A binder for this site on a toxin from a Flavobacteriales bacterium has to satisfy several kinds of chemistry at once. A strand offers backbone groups that need hydrogen-bond partners, while the neighbouring helices mix greasy side chains with charges of both signs.

Target sequence: MRLIVSRAAADDLEGIWLYTVEHWSVEQADRYVRLILDAFDRIKRDPGAGKTFGHVRLGYLGLKAGSHVVFYRPDHTDRTIEIIRVLHGRMDPESRLKP

Starting nanobody: QVQLVESGGGLVQPGGSLRLSCAASGSTFRLLVMGWYRQAPGKQRELVAHIFGATRAEYADSVKGRFTISRDNAKNTVYLQMNSLKPEDTAVYYCNEDKLYPIIDDNGREIGYNSWGQGTQVTVSS

The two are predicted to dock like this:
Amino acid sequence: MRLIVSRAAADDLEGIWLYTVEHWSVEQADRYVRLILDAFDRIKRDPGAGKTFGHVRLGYLGLKAGSHVVFYRPDHTDRTIEIIRVLHGRMDPESRLKP
Amino acid sequence: QVQLVESGGGLVQPGGSLRLSCAASGSTFRLLVMGWYRQAPGKQRELVAHIFGATRAEYADSVKGRFTISRDNAKNTVYLQMNSLKPEDTAVYYCNEDKLYPIIDDNGREIGYNSWGQGTQVTVSS
């Protein structure tokens, strides 16, 4: 299946990278973003790897990657997987996700 | 939008060195693959080197061991260190970006990249 990234998820990753650079280092930021991108690769190989969340209404799945959760939606009709958001585990996904 | 500005070209003797710079404005984070391409007169534009992040670099066979691509994400700048230059390295060098994954906007349309700078001339001659 083809993996695509929403603009919002791309912005989430940029923010994560910038935050990590500011508080730790460029090296730690590269490592942490790689951990999240490894989760994208796992989702591409196994779209069912994530879990449903009780606050998600649209069949979104979530896969943990470090301190974040990768929210995604497989579309078997289009044979695509859309990465919707990458949110910190302490964030309320219902307020951040749109139908 | 990312805007790319190349610099650092010039005239150099064989065996010399040059360092090219590509300053990016806007986001150049981890989903982007940055690269250097070159085009000699009468030839097709070819990949020289590309880098993902700060450390994952790949090179054309013709430049391995002589050229080094690097990226300073804090400065949004990509460099190409060119050592042991040869006359066949004479070309216009272009910086470009690509994406590891397609990015879509709110309308489901893929955000396109066809931004090439004007390039920087490298001439290796006695």

Residues are numbered sequentially along each chain, not by an antibody scheme. Every structure and effect here is a prediction, and none rests on a binding measurement.

## Round 1: F29Y and I111V

What happens when F29Y adds a hydroxyl in the binder's CDR1 loop and I111V trims a side chain in CDR3? The predicted effect is strongly negative. In the starting design, Phe29 rests against the target's Ala10 and Glu14, and Ile111 against its Arg7. The variant cannot be placed reliably, so contacts cannot tell us which edit hurts.

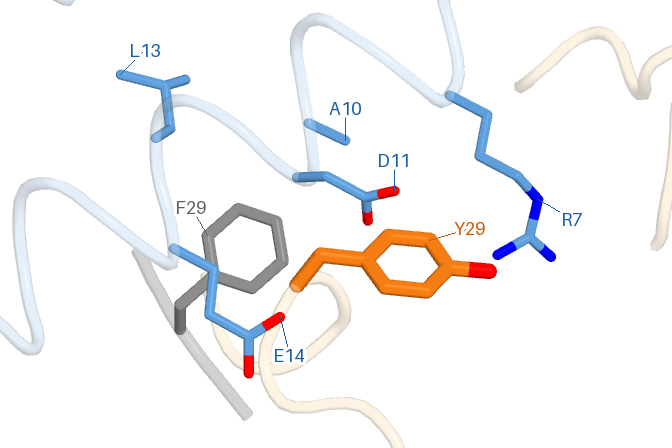
F29Y, overlaid on the earlier pose near target Ala10 and Glu14, with the old side chain gray, the new one orange and target residues blue. These views use one predicted model apiece and draw its polar contacts as dashes; only those that persist from model to model count as bonds in the text.

## Round 2: S27D and I104D

How do two new acids fare, S27D in CDR1 and I104D in CDR3? They have a large negative predicted effect, leaving no dependable pose. Ser27 has no regular partner, but Ile104 lies against target Ile4 and forms backbone hydrogen bonds with Val5 and Arg7. A charge probably suits that nonpolar contact poorly.

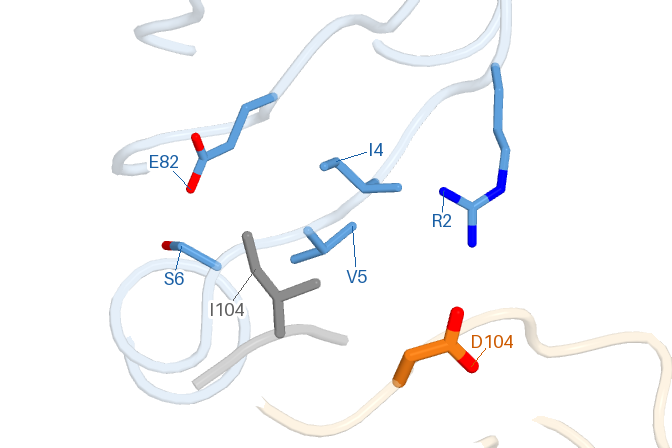
I104D, overlaid on the earlier pose beside target Ile4, Val5 and Ser6.

## Round 3: F29D and P102F

What if F29D removes an aromatic ring from CDR1 while P102F adds one to CDR3? The prediction is sharply negative, and the binder's placement becomes uncertain. Aspartate may be repelled by target Glu14, and losing the rigid proline may loosen the backbone that hydrogen-bonds to target Val5.

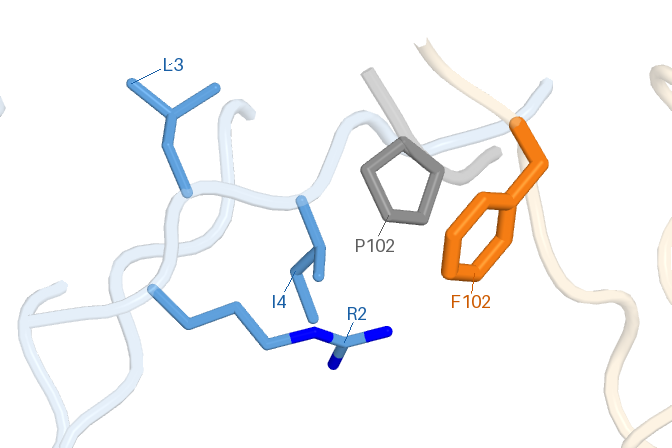
P102F, overlaid on the earlier pose near target Arg2, Leu3 and Ile4.

## Round 4: A54V and R56F

How does CDR2 respond to A54V and R56F? The predicted effect is positive, and both edits are carried forward. Where Ala54 only grazes target Asp30, Val54 makes a backbone hydrogen bond to it and reaches Val26. Arg56 sits close to the target's equally positive Arg34, whereas Phe56 lies across Asp30, Arg31 and Arg34. Binder Thr55 also settles against Asp30, although Phe29 loses its contacts. Less repulsion and broader packing plausibly account for the gain.

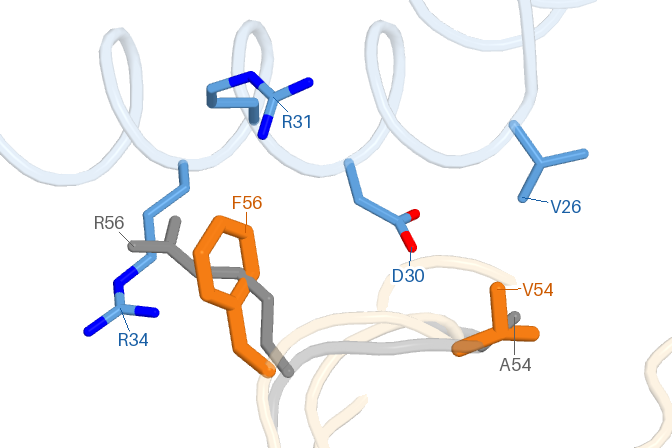
R56F and A54V near target Val26, Asp30, Arg31 and Arg34, with the old binder overlaid on the new pose.

## Round 5: L31I and I104D

What comes of pairing L31I in CDR1 with I104D? The predicted effect is heavily negative, with no trustworthy pose. Leu31 touches target Leu13, Trp17 and Val33, a hydrophobic patch that isoleucine's different branching might fit less well. I104D is a suspect again, though it is not tested alone.

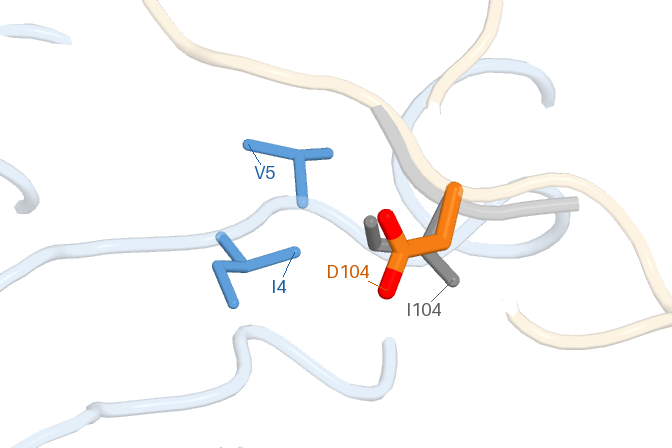
I104D beside target Ile4 and Val5.

## Round 6: K99Q and N114D

Does shifting CDR3's charge with K99Q and N114D matter? It does: the predicted effect is positive, making this the best design so far. Neither position holds a steady target contact before or after, so direct contacts offer no explanation. Elsewhere, binder Phe29 now meets target Leu13, Glu14 and Trp17, while binder Arg30 gives up Trp17 and a salt bridge to Glu14.

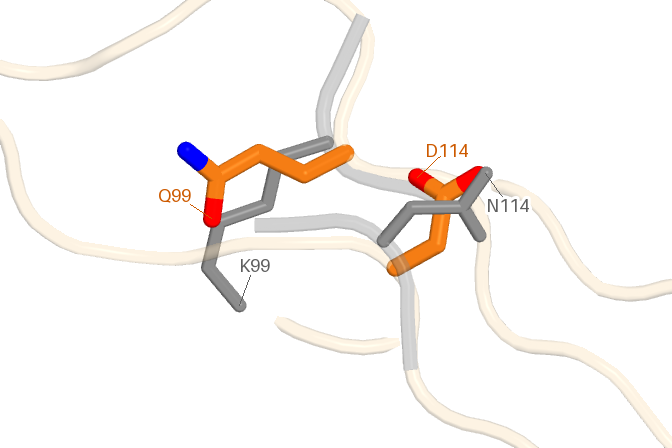
K99Q and N114D, with no target residue near enough to draw.

## Round 7: F56I and I103A

What do the smaller side chains of F56I and I103A bring? A large negative predicted effect. Ile56 keeps target Asp30 and Arg34 but misses Arg31. In CDR3, Ile103 leans on target Arg7 and Ala10, whereas alanine merely brushes Ile4 and Val5. Lost packing at either position could be responsible.

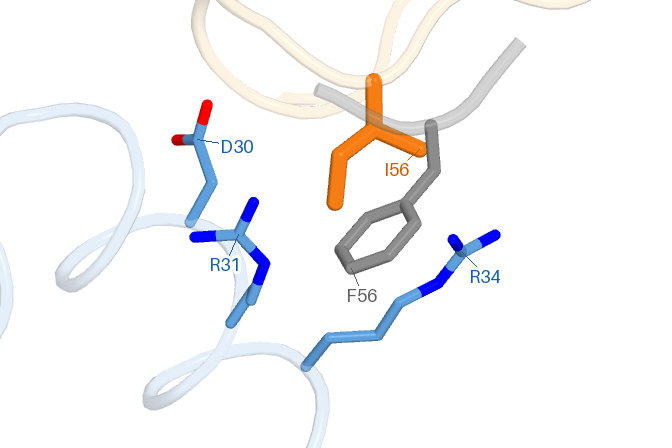
F56I against target Asp30, Arg31 and Arg34.

## Round 8: E58W and I103Y

How about two large aromatics, E58W in CDR2 and I103Y in CDR3? The predicted effect is strongly negative, and no convincing pose emerges. Tyrosine may be too bulky for Ile103's place by target Arg7 and Ala10. Replacing Glu58 also removes a negative charge that lightly touches target Arg34.

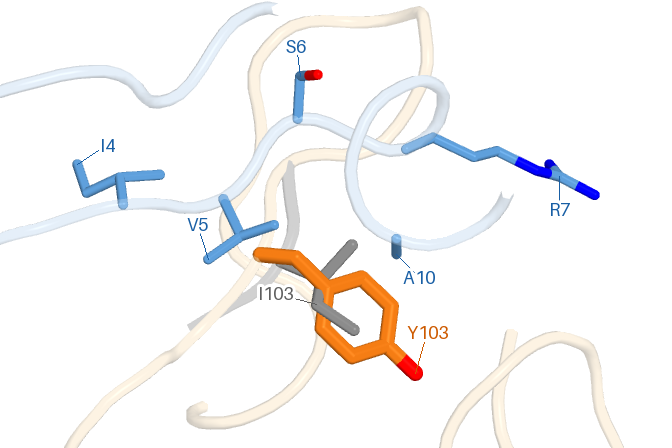
I103Y near target Val5, Arg7 and Ala10.

## Round 9: F29S and Y113G

What follows when F29S and Y113G strip away two rings? The prediction is positive, and both edits stay. Ser29 gives up phenylalanine's contacts with target Leu13, Glu14 and Trp17, but binder Arg30 takes over, lying against Leu13 and Trp17 and forming a salt bridge with Glu14. Its long carbon chain and charged tip may suit this mixed patch better. Position 113 in CDR3 has no lasting contact either way, and its share of the gain is unknown.

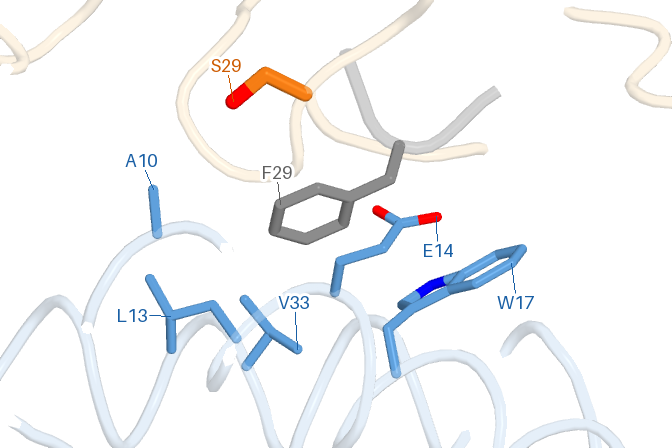
F29S near target Leu13, Glu14 and Trp17.

## Round 10: T55S and Y101F

Do the conservative edits T55S and Y101F make a difference? Yes, their predicted effect is negative. Ser55 preserves threonine's hydrogen bonds and packing with target Asp30. In CDR3, Phe101 still nestles against target Leu3, Val5 and Phe40, but lacks the hydroxyl that bonds to Asp41. That missing bond is the likelier cause.

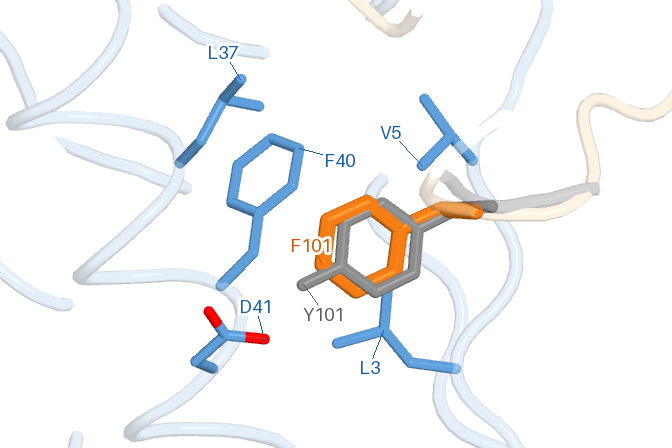
Y101F among target Leu3, Val5, Phe40 and Asp41.

## Round 11: F56D and L100F

What does an acid in CDR2, F56D, do alongside L100F in CDR3? Together they have a strongly negative predicted effect. Asp56 forms a salt bridge with target Arg34, and Phe100 firms up a faint contact with Leu37. However, Phe56's broad packing disappears, as does binder Tyr101's hydrogen bond to Asp41. The new contacts apparently cannot repay those losses.

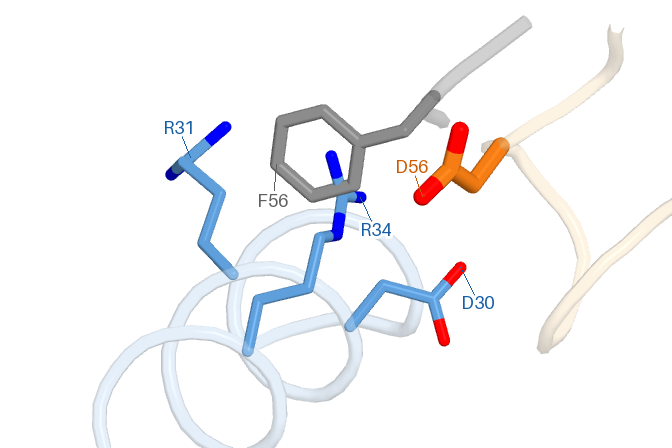
F56D beside target Asp30, Arg31 and Arg34.

## Round 12: R30L and Y101L

Can leucine serve at two positions, through R30L and Y101L? The predicted effect is markedly negative. Leu30 touches target Glu14 and Trp17 but cannot make arginine's salt bridge. Leu101 retains target Leu3, Val5 and Phe40 but cannot hydrogen-bond to Asp41. Both lose a polar partner, suggesting that greasy contact alone falls short.

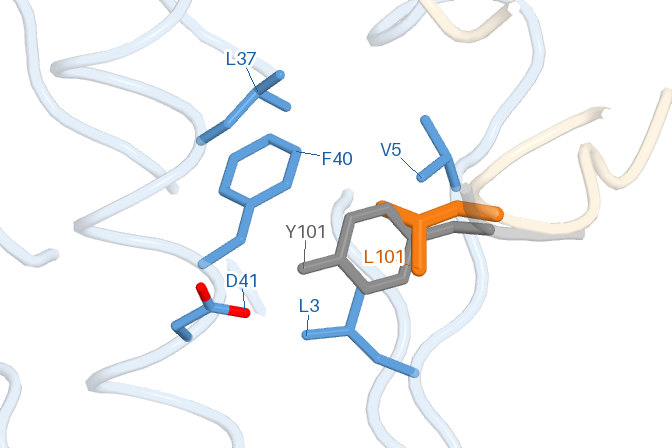
Y101L among target Leu3, Val5, Phe40 and Asp41.

## Round 13: R30Y and P102L

Where do R30Y and P102L lead? To a large negative predicted effect. Tyr30 meets target Trp17 and Leu18, with a backbone hydrogen bond to Glu14 replacing the salt bridge. Leu102 keeps the backbone bond to target Val5 but loses proline's contacts with Arg2 and Ile4. Either loss could matter.

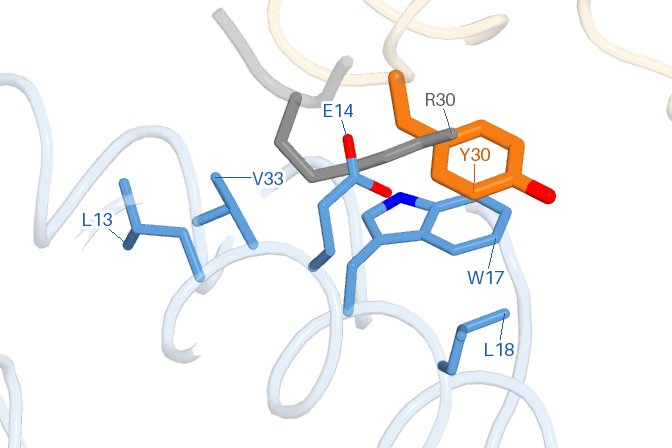
R30Y near target Glu14, Trp17 and Leu18.

## Round 14: R30Y and I103V

How does R30Y fare with I103V instead? Again the predicted effect is strongly negative. Val103 maintains isoleucine's contact with target Ala10, while Tyr30 only skims Glu14, abandoning Leu13, Trp17 and the salt bridge. This points toward the loss of Arg30 without clearing valine.

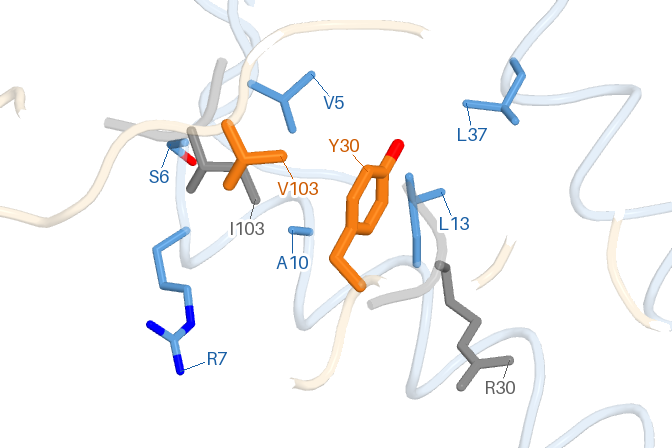
R30Y and I103V near target Arg7, Ala10 and Leu13, with the old binder overlaid on the new pose.

## Round 15: V54A and F56R

What if V54A and F56R restore the original CDR2? The predicted effect is decidedly negative, by a wide margin. Ala54 keeps the backbone bond to target Asp30 but no longer reaches Val26, and Arg56 trades the ring's packing for a positive charge beside Arg34. This supports the reading of round 4, though the two edits remain entangled.

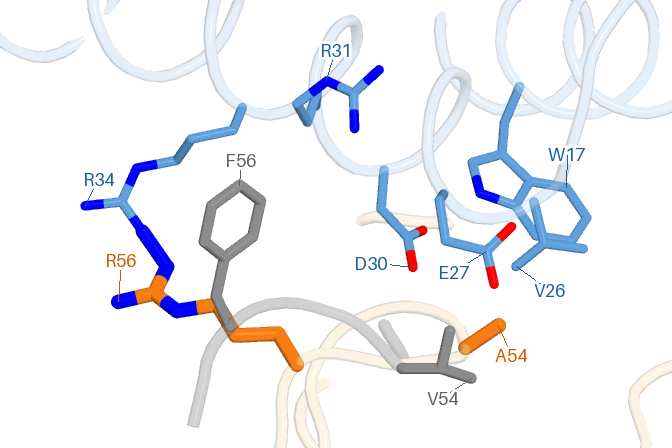
F56R and V54A near target Val26, Asp30 and Arg34.

## Round 16: T55S and Y101Q

What happens when T55S accompanies Y101Q? The prediction is steeply negative, with no reliable pose. Round 10 also carries Ser55 and suffers less, so the extra damage points to glutamine. It is probably too polar and flexible to replace a ring against target Leu3, Val5 and Phe40.

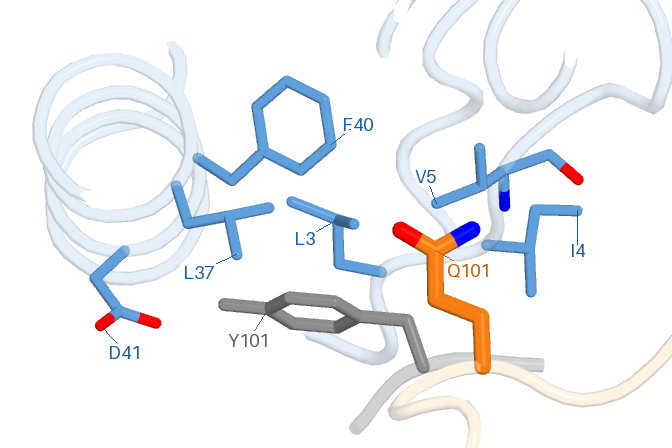
Y101Q, overlaid on the earlier pose near target Leu3, Val5, Phe40 and Asp41.

## Round 17: G53F and D105E

What does extra reach achieve, with G53F in CDR2 and D105E in CDR3? The predicted effect is negative. Both original residues make only glancing contact, whereas Phe53 covers target Asp30, Val33, Arg34 and Leu37, and Glu105 forms a salt bridge with Arg7. But binder Arg30, Leu31 and Phe52 lose Leu13, Val5 and Leu37 respectively, so the added bulk may disturb an existing fit.

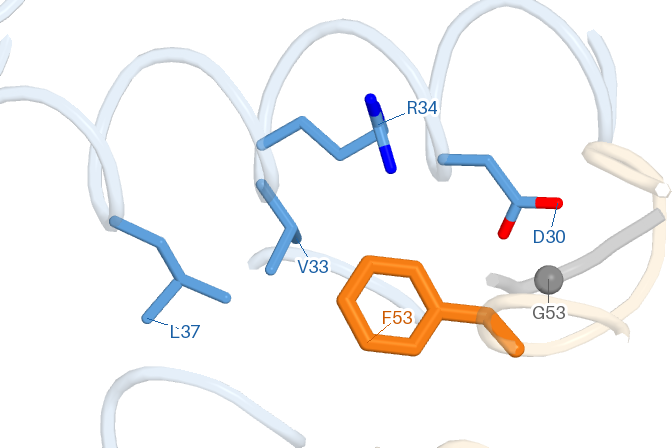
G53F against target Asp30, Val33, Arg34 and Leu37.

## Round 18: T55P and F56D

How does CDR2 take T55P with F56D? The predicted effect is strongly negative. Proline has neither a backbone NH nor a hydroxyl, and Thr55's hydrogen bonds to target Asp30 vanish, along with the one from Val54. Asp56 pairs with target Arg34, which again seems insufficient compensation.

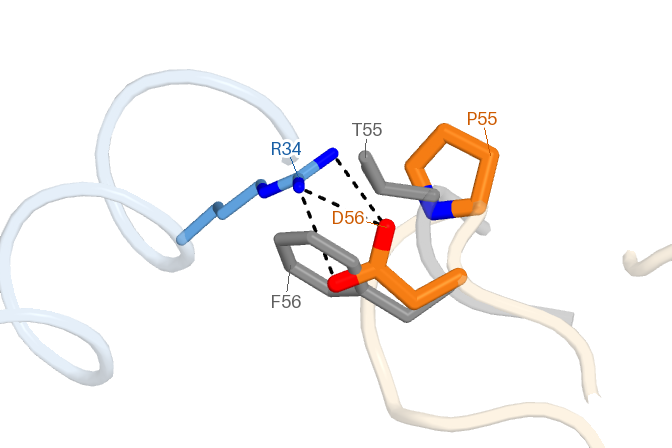
F56D and T55P near target Arg34, with the old binder overlaid on the new pose.

## What this target wants

The best design overall comes from round 9 and carries F29S, A54V, R56F, K99Q, Y113G and N114D. Their combined predicted effect is strongly positive relative to the start, and the interface is modelled with moderate confidence.

Final nanobody: QVQLVESGGGLVQPGGSLRLSCAASGSTSRLLVMGWYRQAPGKQRELVAHIFGVTFAEYADSVKGRFTISRDNAKNTVYLQMNSLKPEDTAVYYCNEDQLYPIIDDNGREIGGDSWGQGTQVTVSS

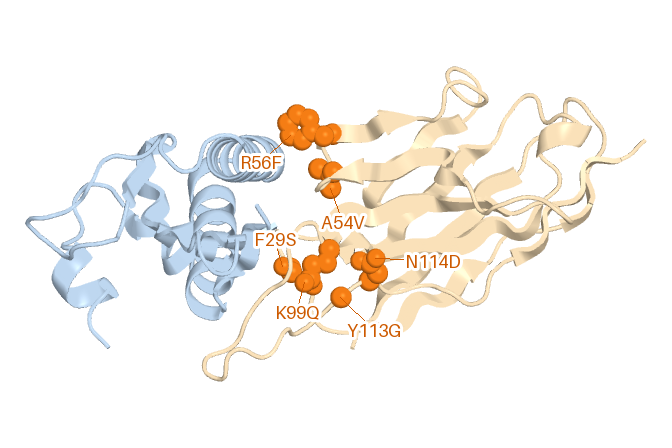
The final complex, with the target pale blue, the binder pale orange and side chains that differ from the start as orange spheres.

The predictions favor a CDR3 that pairs with the target's strand, using the backbones of Pro102 and Ile104 to bond with Val5 and Arg7 while both residues cover Ile4. Beside them, binder Ile103 supplies a medium-sized hydrophobic group for Ala10, and Tyr101 offers a ring to Leu3, Val5 and Phe40 and a hydroxyl to Asp41.

On the helices, they favor binder Arg30 spanning target Leu13, Glu14 and Trp17, with nonpolar Leu31, Phe52 and Val54 covering Leu13, Leu37 and Val26 respectively. Binder Thr55 hydrogen-bonds to Asp30, and position 56 does best as an uncharged ring across Asp30, Arg31 and Arg34.

Because the edits come in pairs, individual lessons remain inferences. Still, the predictions argue against a charge at binder position 56, an acid at 104, very small or bulky residues at 103, and giving up the polar partners of Arg30, Thr55 or Tyr101.